Student: How can a binder satisfy a site that mixes greasy side chains with acidic groups and exposed backbone? The target is a bacterial class I SAM-dependent methyltransferase: VRQDVRDQYAKGRHVLNLFSYTGAFSVIAASEASSTTSVDLANRSRSLTEENFGLNAIDPKSQYIYVMDTFDFYKYAARHGHSYDTIVIDPPSFARNKKRTFSVQKDYDKLITGALNILSSEGTLLLCTNASVYPLKQFKNTIKKTLEESGVDYELTEVMGLPKDFKTHPHYKPSKYLKAVFVNIRH

The starting design is a 64-residue minibinder: SPELLILIIFLNRFMREGAMTEEDKKEFEKLVEAARKRIISEDESARRFRELAQRVFERYEQNQ

The two are predicted to dock like this:
Amino acid sequence: VRQDVRDQYAKGRHVLNLFSYTGAFSVIAASEASSTTSVDLANRSRSLTEENFGLNAIDPKSQYIYVMDTFDFYKYAARHGHSYDTIVIDPPSFARNKKRTFSVQKDYDKLITGALNILSSEGTLLLCTNASVYPLKQFKNTIKKTLEESGVDYELTEVMGLPKDFKTHPHYKPSKYLKAVFVNIRH
Amino acid sequence: SPELLILIIFLNRFMREGAMTEEDKKEFEKLVEAARKRIISEDESARRFRELAQRVFERYEQNQ
Repeated sequence: VRQDVRDQYAKGRHVLNLFSYTGAFSVIAASEASSTTSVDLANRSRSLTEENFGLNAIDPKSQYIYVMDTFDFYKYAARHGHSYDTIVIDPPSFARNKKRTFSVQKDYDKLITGALNILSSEGTLLLCTNASVYPLKQFKNTIKKTLEESGVDYELTEVMGLPKDFKTHPHYKPSKYLKAVFVNIRH
Repeated sequence: SPELLILIIFLNRFMREGAMTEEDKKEFEKLVEAARKRIISEDESARRFRELAQRVFERYEQNQ
């Protein structure tokens, strides 16, 4: 008997997808999730996400799309009492808008602490980066330090990069590839 | 396994960065639909996403 990963991270859950771009993660989750919410600052992310939901015949009623800065979204969601069971975070390495500058190596802790404020009492974070200057060990240490300082109980359930058999060039540093840490949190 | 989710996130990032051809985008959309409908197993979905990711990644590295 095989468990689909969506049963672990989406089924019956309110799923928040930050830096969502095409909304593909939300589309995959939507068939089992109680709701999906997609947040991206790019205007074209809304149209891409709506198109993907339409192509998949997904009822838009429980699928929410916001074109917002993530930190502004955190304030909005907290103010309105919104809570999420699974939060996916896949930020760019660097971003600037008129309000703030974001650097993944410097500011990832703020993405985590903001997410904790709107994460349900037994929730899951899927934390990603592909920044070449942010090695997996340093990324993992930042996650652990941030969660320990926040006083939550946590368990890292997966620490992953590209699949082990994925063919890569020998001269391309592993740090340029996607790195992901999956965390269960109780608070 | 979480491999399926990671491959989707990886390809979504390449789409955002403009690293995918129109043919790659069409294949990605087909794979997302197949995975959502659960027509094929999670392992088979992951294998197909991996093959696409491998091709996109190799082309991206050649252009570095």

Tutor: It has to cover the nonpolar surface while supplying partners for polar groups that lose their water. All structures and binding effects here are computed, not measured. Each mutant is compared with the template, the best design so far.

Student: Is the predicted effect of Ser1→Phe/Arg13→Ala/Glu42→Asn/Gln54→Trp on affinity positive, negative, or null?

Tutor: Negative, so the template stays. In the binder's first helix, Arg13 forms a salt bridge with target Asp90 and hydrogen bonds to Asn130 and the Pro91 backbone, all lost with alanine. That is a plausible cause, but binder Asn42 also gives up a hydrogen bond to target Val5, and no change is isolated.

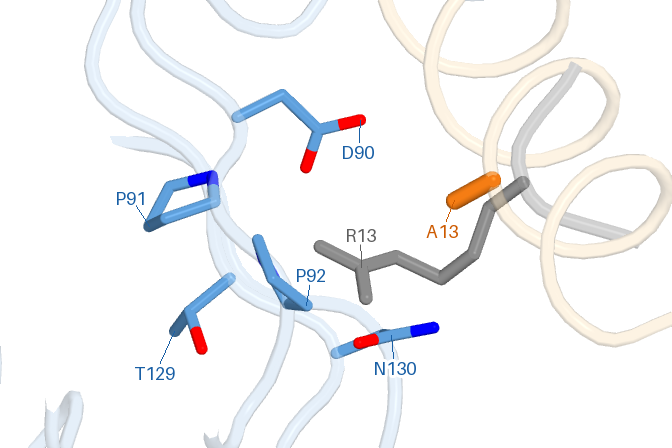
Arg13→Ala near target Asp90, Pro91 and Asn130, with the old side chain gray, the new one orange and target residues blue. Throughout, dashed lines are the polar contacts of just the one model drawn; the text counts only contacts that most of the models share.

Student: With Phe57→Leu, is the binder predicted to become less sticky?

Tutor: No, stickier, and this becomes the template. In the third helix, leucine keeps target Phe166 and Tyr177 but leaves Thr168 and Tyr172. Binder Phe10, Tyr60 and Glu61 now reach Tyr177 too, so the smaller side chain may let its neighbours settle closer.

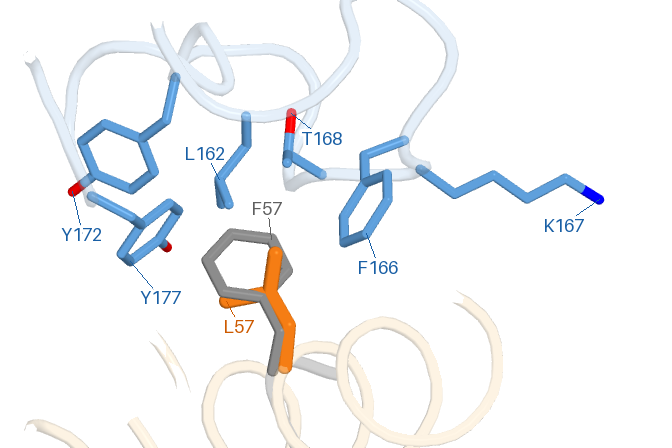
Phe57→Leu among target Phe166, Thr168, Tyr172 and Tyr177.

Student: If the binder carried Arg36→Tyr, would binding get stronger?

Tutor: Yes, it is predicted to, and the change is kept. This second-helix position loses a hydrogen bond to the backbone of target Asn56, but adds Ala30 and Ser31 to its contacts with Val27, Asn56 and Ile58. An uncharged side chain probably suits this fairly nonpolar patch.

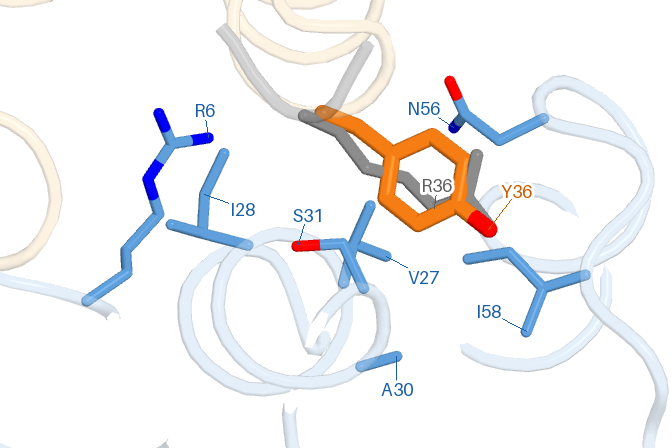
Arg36→Tyr beside target Val27, Ala30, Ser31, Asn56 and Ile58.

Student: Is the effect of Arg38→Thr positive, negative, or null?

Tutor: Negative for predicted affinity, so arginine stays. From a binder loop, it forms salt bridges with target Asp4 and Asp7. Threonine makes no lasting contact, presumably being too short and lacking the charge to engage these acids.

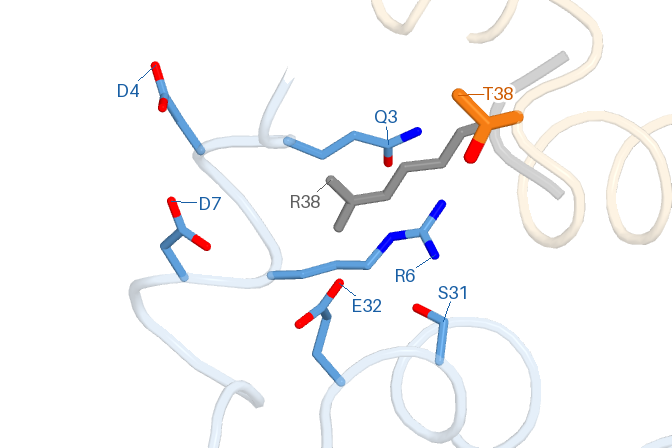
Arg38→Thr near target Asp4, Arg6, Asp7 and Glu32.

Student: Does Met15→Phe make the binder less sticky?

Tutor: No, about equally sticky in the prediction, and methionine stays. Either side chain rests against target Tyr21 and Thr22 from the first helix, so the ring finds no new partner.

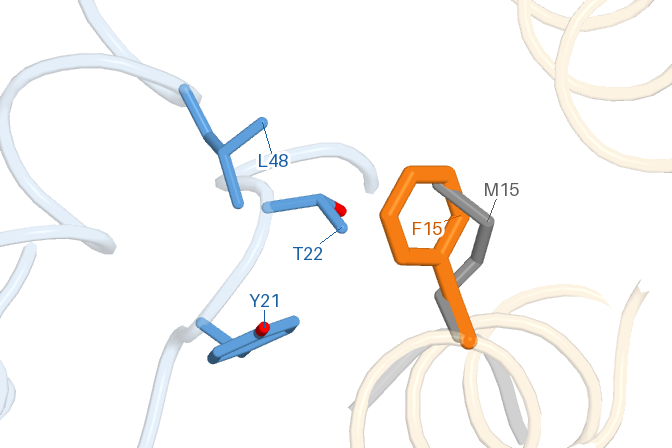
Met15→Phe beside target Tyr21 and Thr22.

Student: Would Ile6→Val/Phe10→Gln/Val32→Met/Gln54→Asp strengthen binding?

Tutor: Yes, modelled binding strengthens, and all four enter the template. In the first helix, Gln10 trades phenylalanine's contact with target Leu162 for a hydrogen bond to the Leu178 backbone, while binder Val6 touches target Ala180 instead of Leu178. Binder Met32 adds target Ala24, and binder Asp54 loses a hydrogen bond to target Lys167. Pairing an amide with the backbone may help, but no single change can take the credit.

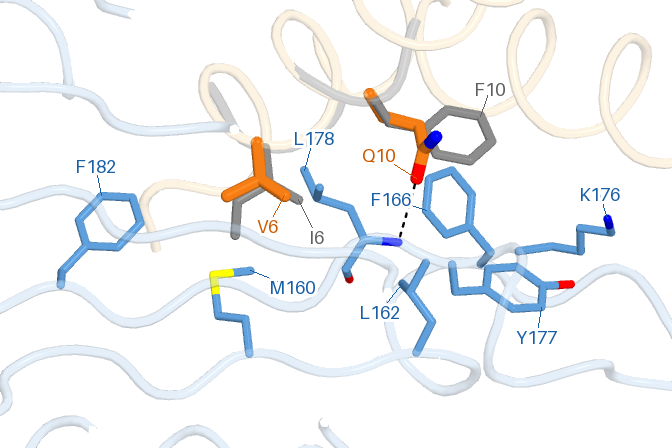
Ile6→Val/Phe10→Gln near target Met160, Leu162, Leu178 and Phe182.

Student: What is the expected effect of Ala53→Tyr on affinity?

Tutor: Negative, so alanine stays. Unlike alanine, tyrosine reaches from the third helix to target Phe166 and hydrogen bonds to the Lys167 backbone. Yet binder Arg16 and Arg38 lose their salt bridges to target Asp40 and Asp4, respectively. The added bulk may shift the binder, costing more elsewhere than it gains locally.

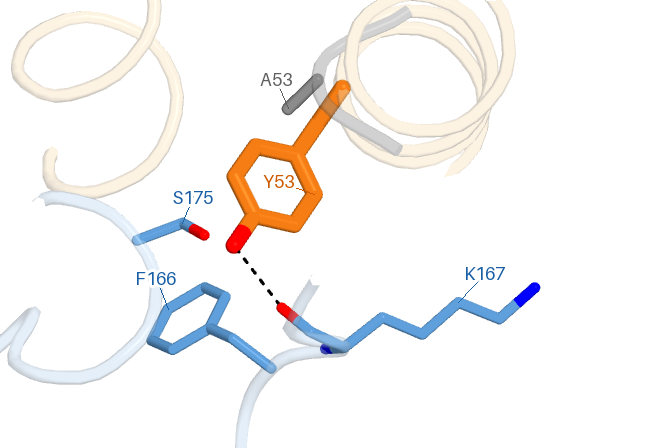
Ala53→Tyr beside target Phe166 and Lys167.

Student: With Glu61→Ala, does the binder lose its grip?

Tutor: No, predicted binding is about equal, and the template stands. Near the end of the third helix, glutamate only grazes target His169 and His171, so there seems little to lose. Alanine rests on His169 without evident benefit.

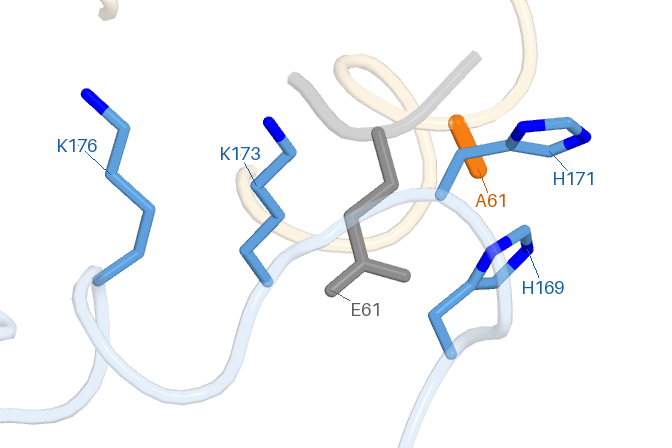
Glu61→Ala near target His169 and His171.

Student: If the binder carried Leu57→Ile, would it bind more strongly?

Tutor: No, computed binding stays about the same, so leucine remains. Isoleucine keeps target Tyr177 but leaves Lys176, while binder Glu61 gains a hydrogen bond to the backbone of target Lys173. Either aliphatic shape seems acceptable.

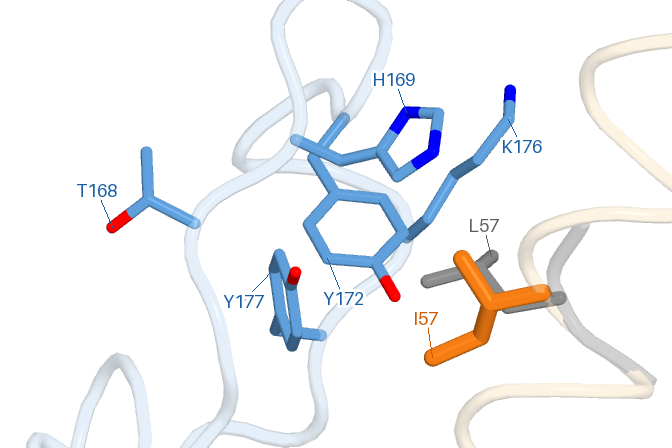
Leu57→Ile beside target Lys176 and Tyr177.

Student: Is Gln10→Val/Arg13→Pro/Asp43→Ile/Glu61→Ser positive, negative, or null for affinity?

Tutor: Strongly negative in the prediction, and none is kept. Binder Pro13 loses arginine's polar bonds to target Asp90, Pro91 and Asn130, and may also strain the helix. Binder Val10 loses the hydrogen bond to target Leu178, and binder Ile43 the salt bridge to target Arg2. The blame cannot be divided, though removing Arg13 again accompanies a setback.

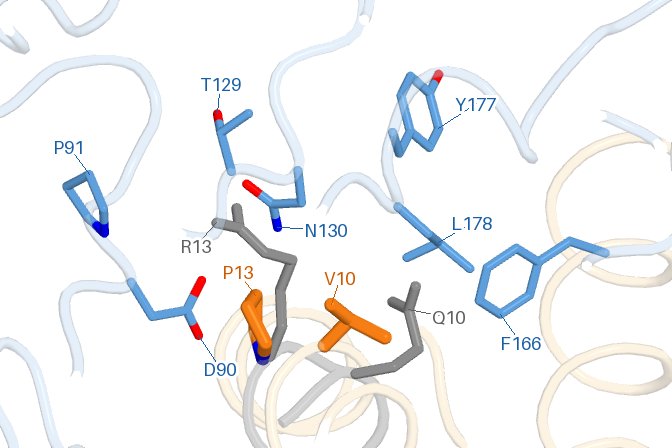
Gln10→Val/Arg13→Pro near target Asp90, Pro91, Asn130 and Leu178.

Student: With Asn12→Val, does the binder become less sticky?

Tutor: Yes, it is predicted to be far less sticky, so asparagine stays. From the first helix, its amide hydrogen bonds to the backbone of target Ser20 and Thr22 and to the Thr22 side chain. Valine is similar in size but merely leans on Tyr21, probably leaving this target loop's polar groups without partners.

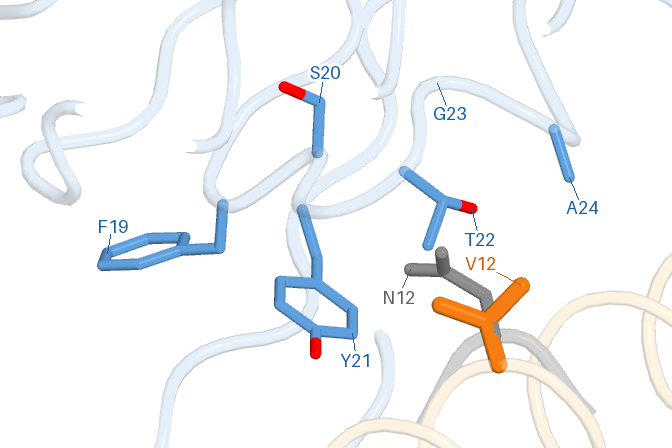
Asn12→Val beside target Ser20, Tyr21 and Thr22.

Student: Would Ile8→Val make binding stronger?

Tutor: No, it is expected to stay about level, and isoleucine remains. The shorter first-helix side chain keeps target Ala24 and loses Ile28. New contacts from binder Pro2 and Leu4 to target Val5 and Arg6 may compensate.

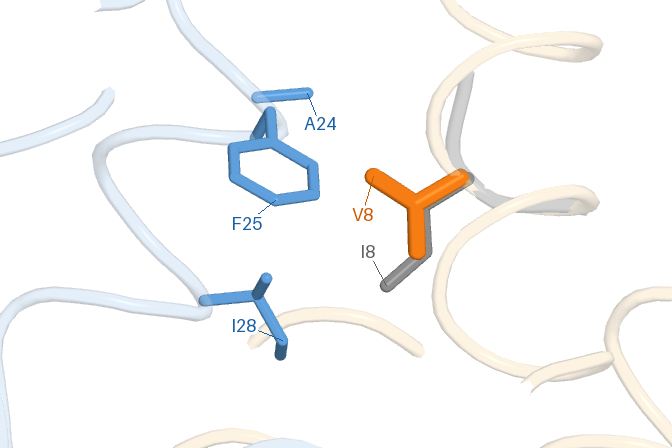
Ile8→Val near target Ala24, Phe25 and Ile28.

Student: What effect does Ile8→Pro/Met15→Ile/Asp43→Arg/Glu61→Ser have on predicted affinity?

Tutor: Roughly null, so the template is unchanged. Binder Pro8 still touches target Ile28, and binder Ile15 still covers target Tyr21 and Thr22. Position 43 loses its salt bridge to target Arg2, while binder Ser61 meets target Tyr172. Even a helical proline seems tolerated here, although gains and losses could cancel.

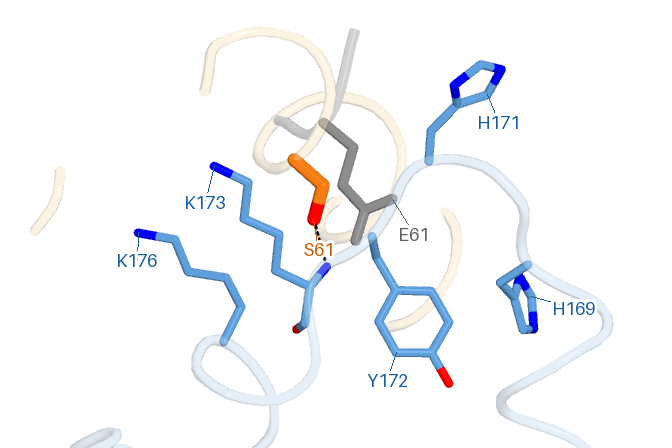
Glu61→Ser near target His169, His171 and Tyr172.

Student: Is the Tyr36→Leu mutant less sticky?

Tutor: No, about as sticky in the model, and tyrosine stays. Leucine keeps target Asn56 and touches Val27 and Ile28 instead of Ser31 and Ile58, while a backbone hydrogen bond to target Arg6 goes. This suggests that the patch needs nonpolar bulk more than a ring.

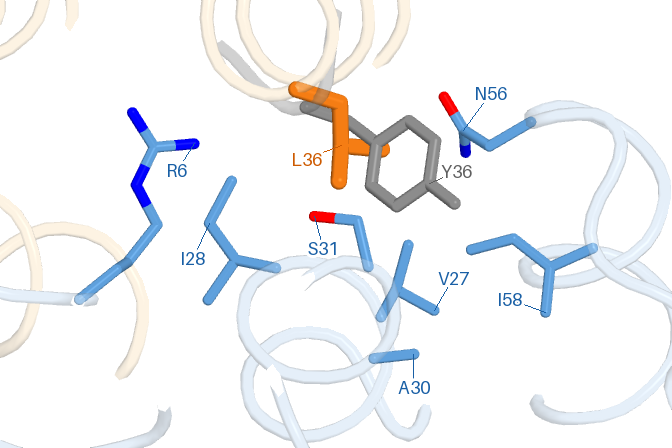
Tyr36→Leu among target Val27, Ile28, Ser31, Asn56 and Ile58.

Student: If the binder carried Tyr60→Trp, would it hold on more tightly?

Tutor: No, predicted binding hardly moves, so tyrosine remains. Both rings lie against target Lys176 from the third helix, and the larger one reaches nothing more.

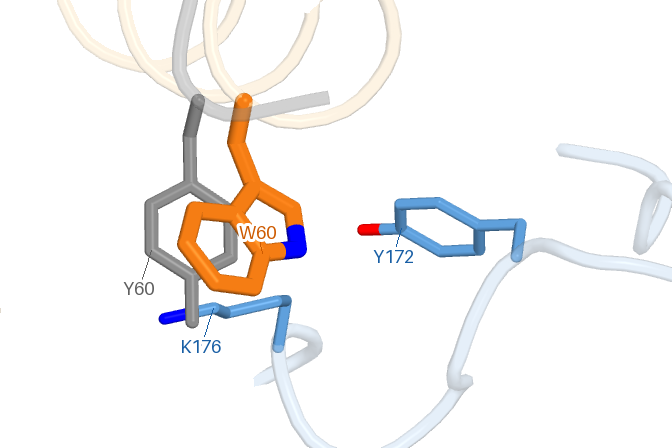
Tyr60→Trp beside target Tyr172 and Lys176.

Student: Is the effect of Ser1→Met positive, negative, or null?

Tutor: About null for computed affinity, and serine stays. At the binder's tip, serine just brushes target Val5, whereas methionine lies on Met160. A chain end may be too mobile for that contact to matter.

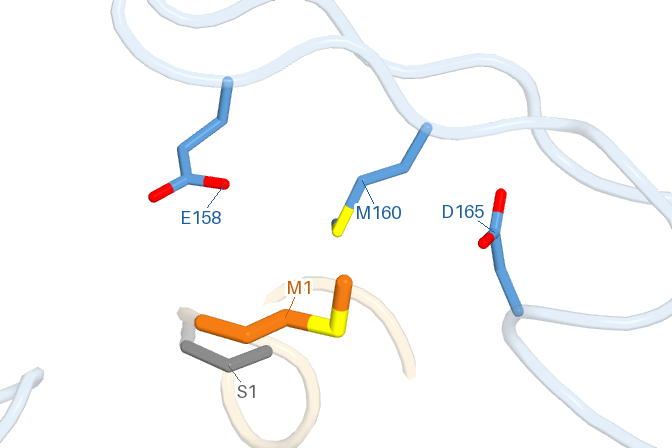
Ser1→Met near target Glu158, Met160 and Asp165.

Student: With Pro2→Phe/Asn12→Val/Arg38→Lys/Glu42→Asp, does the binder become less sticky?

Tutor: Yes, far less by prediction, and none is kept. Binder Val12 again loses the hydrogen bonds to target Ser20 and Thr22. Binder Lys38 still pairs with target Asp4 and Glu32 but not Asp7, while binder Asp42 gains a salt bridge to target Arg6. Binder Phe2 swaps target Met160 for Val5 and Gln8. Since Asn12→Val is so damaging alone, it could explain the result.

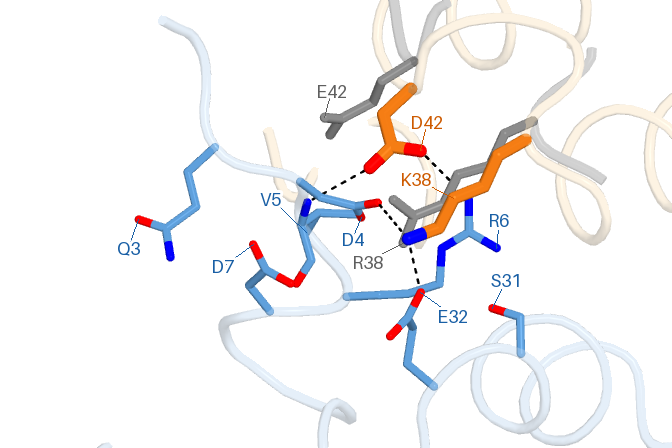
Arg38→Lys/Glu42→Asp near target Asp4, Arg6, Asp7 and Glu32.

Student: Which design comes out best overall?

Tutor: The one carrying Ile6→Val/Phe10→Gln/Val32→Met/Arg36→Tyr/Gln54→Asp/Phe57→Leu. It is predicted to bind far better than the starting design, with a confidently modelled interface: SPELLVLIIQLNRFMREGAMTEEDKKEFEKLMEAAYKRIISEDESARRFRELADRVLERYEQNQ

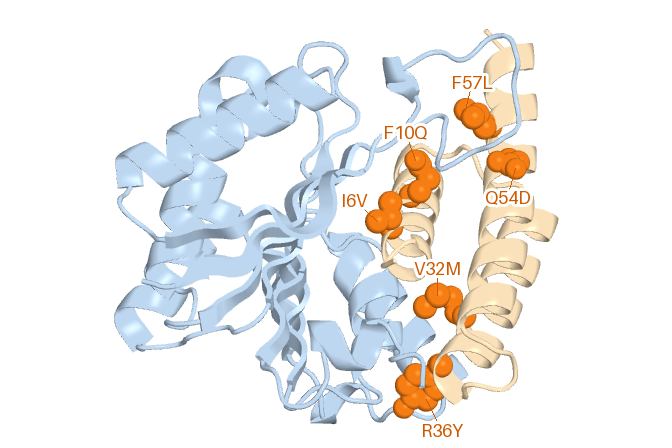
The final complex, with the target pale blue, the binder pale orange and side chains that differ from the start as orange spheres.

Student: So what does this target want from a binder?

Tutor: The predictions favor polar anchors alongside moderate nonpolar packing. The clearest anchors are binder Asn12, whose amide meets the target loop at Ser20 and Thr22, and binder Arg38, a long cation facing target Asp4 and Asp7. Binder Arg13 at target Asp90 probably belongs with them, though it is only changed in combination. Binder Gln10 and Arg16 add polar bonds whose separate worth is unknown.

For packing, they favor leucine or isoleucine at binder position 57 and tyrosine or leucine at 36, while binder Leu5, Val6 and Ile9 cover the nonpolar surface under the first helix. Extra bulk at binder positions 1, 15 and 60 brings no predicted gain. They argue against stripping the anchors of their polar groups, and against tyrosine at 53, where new contacts come with lost salt bridges elsewhere.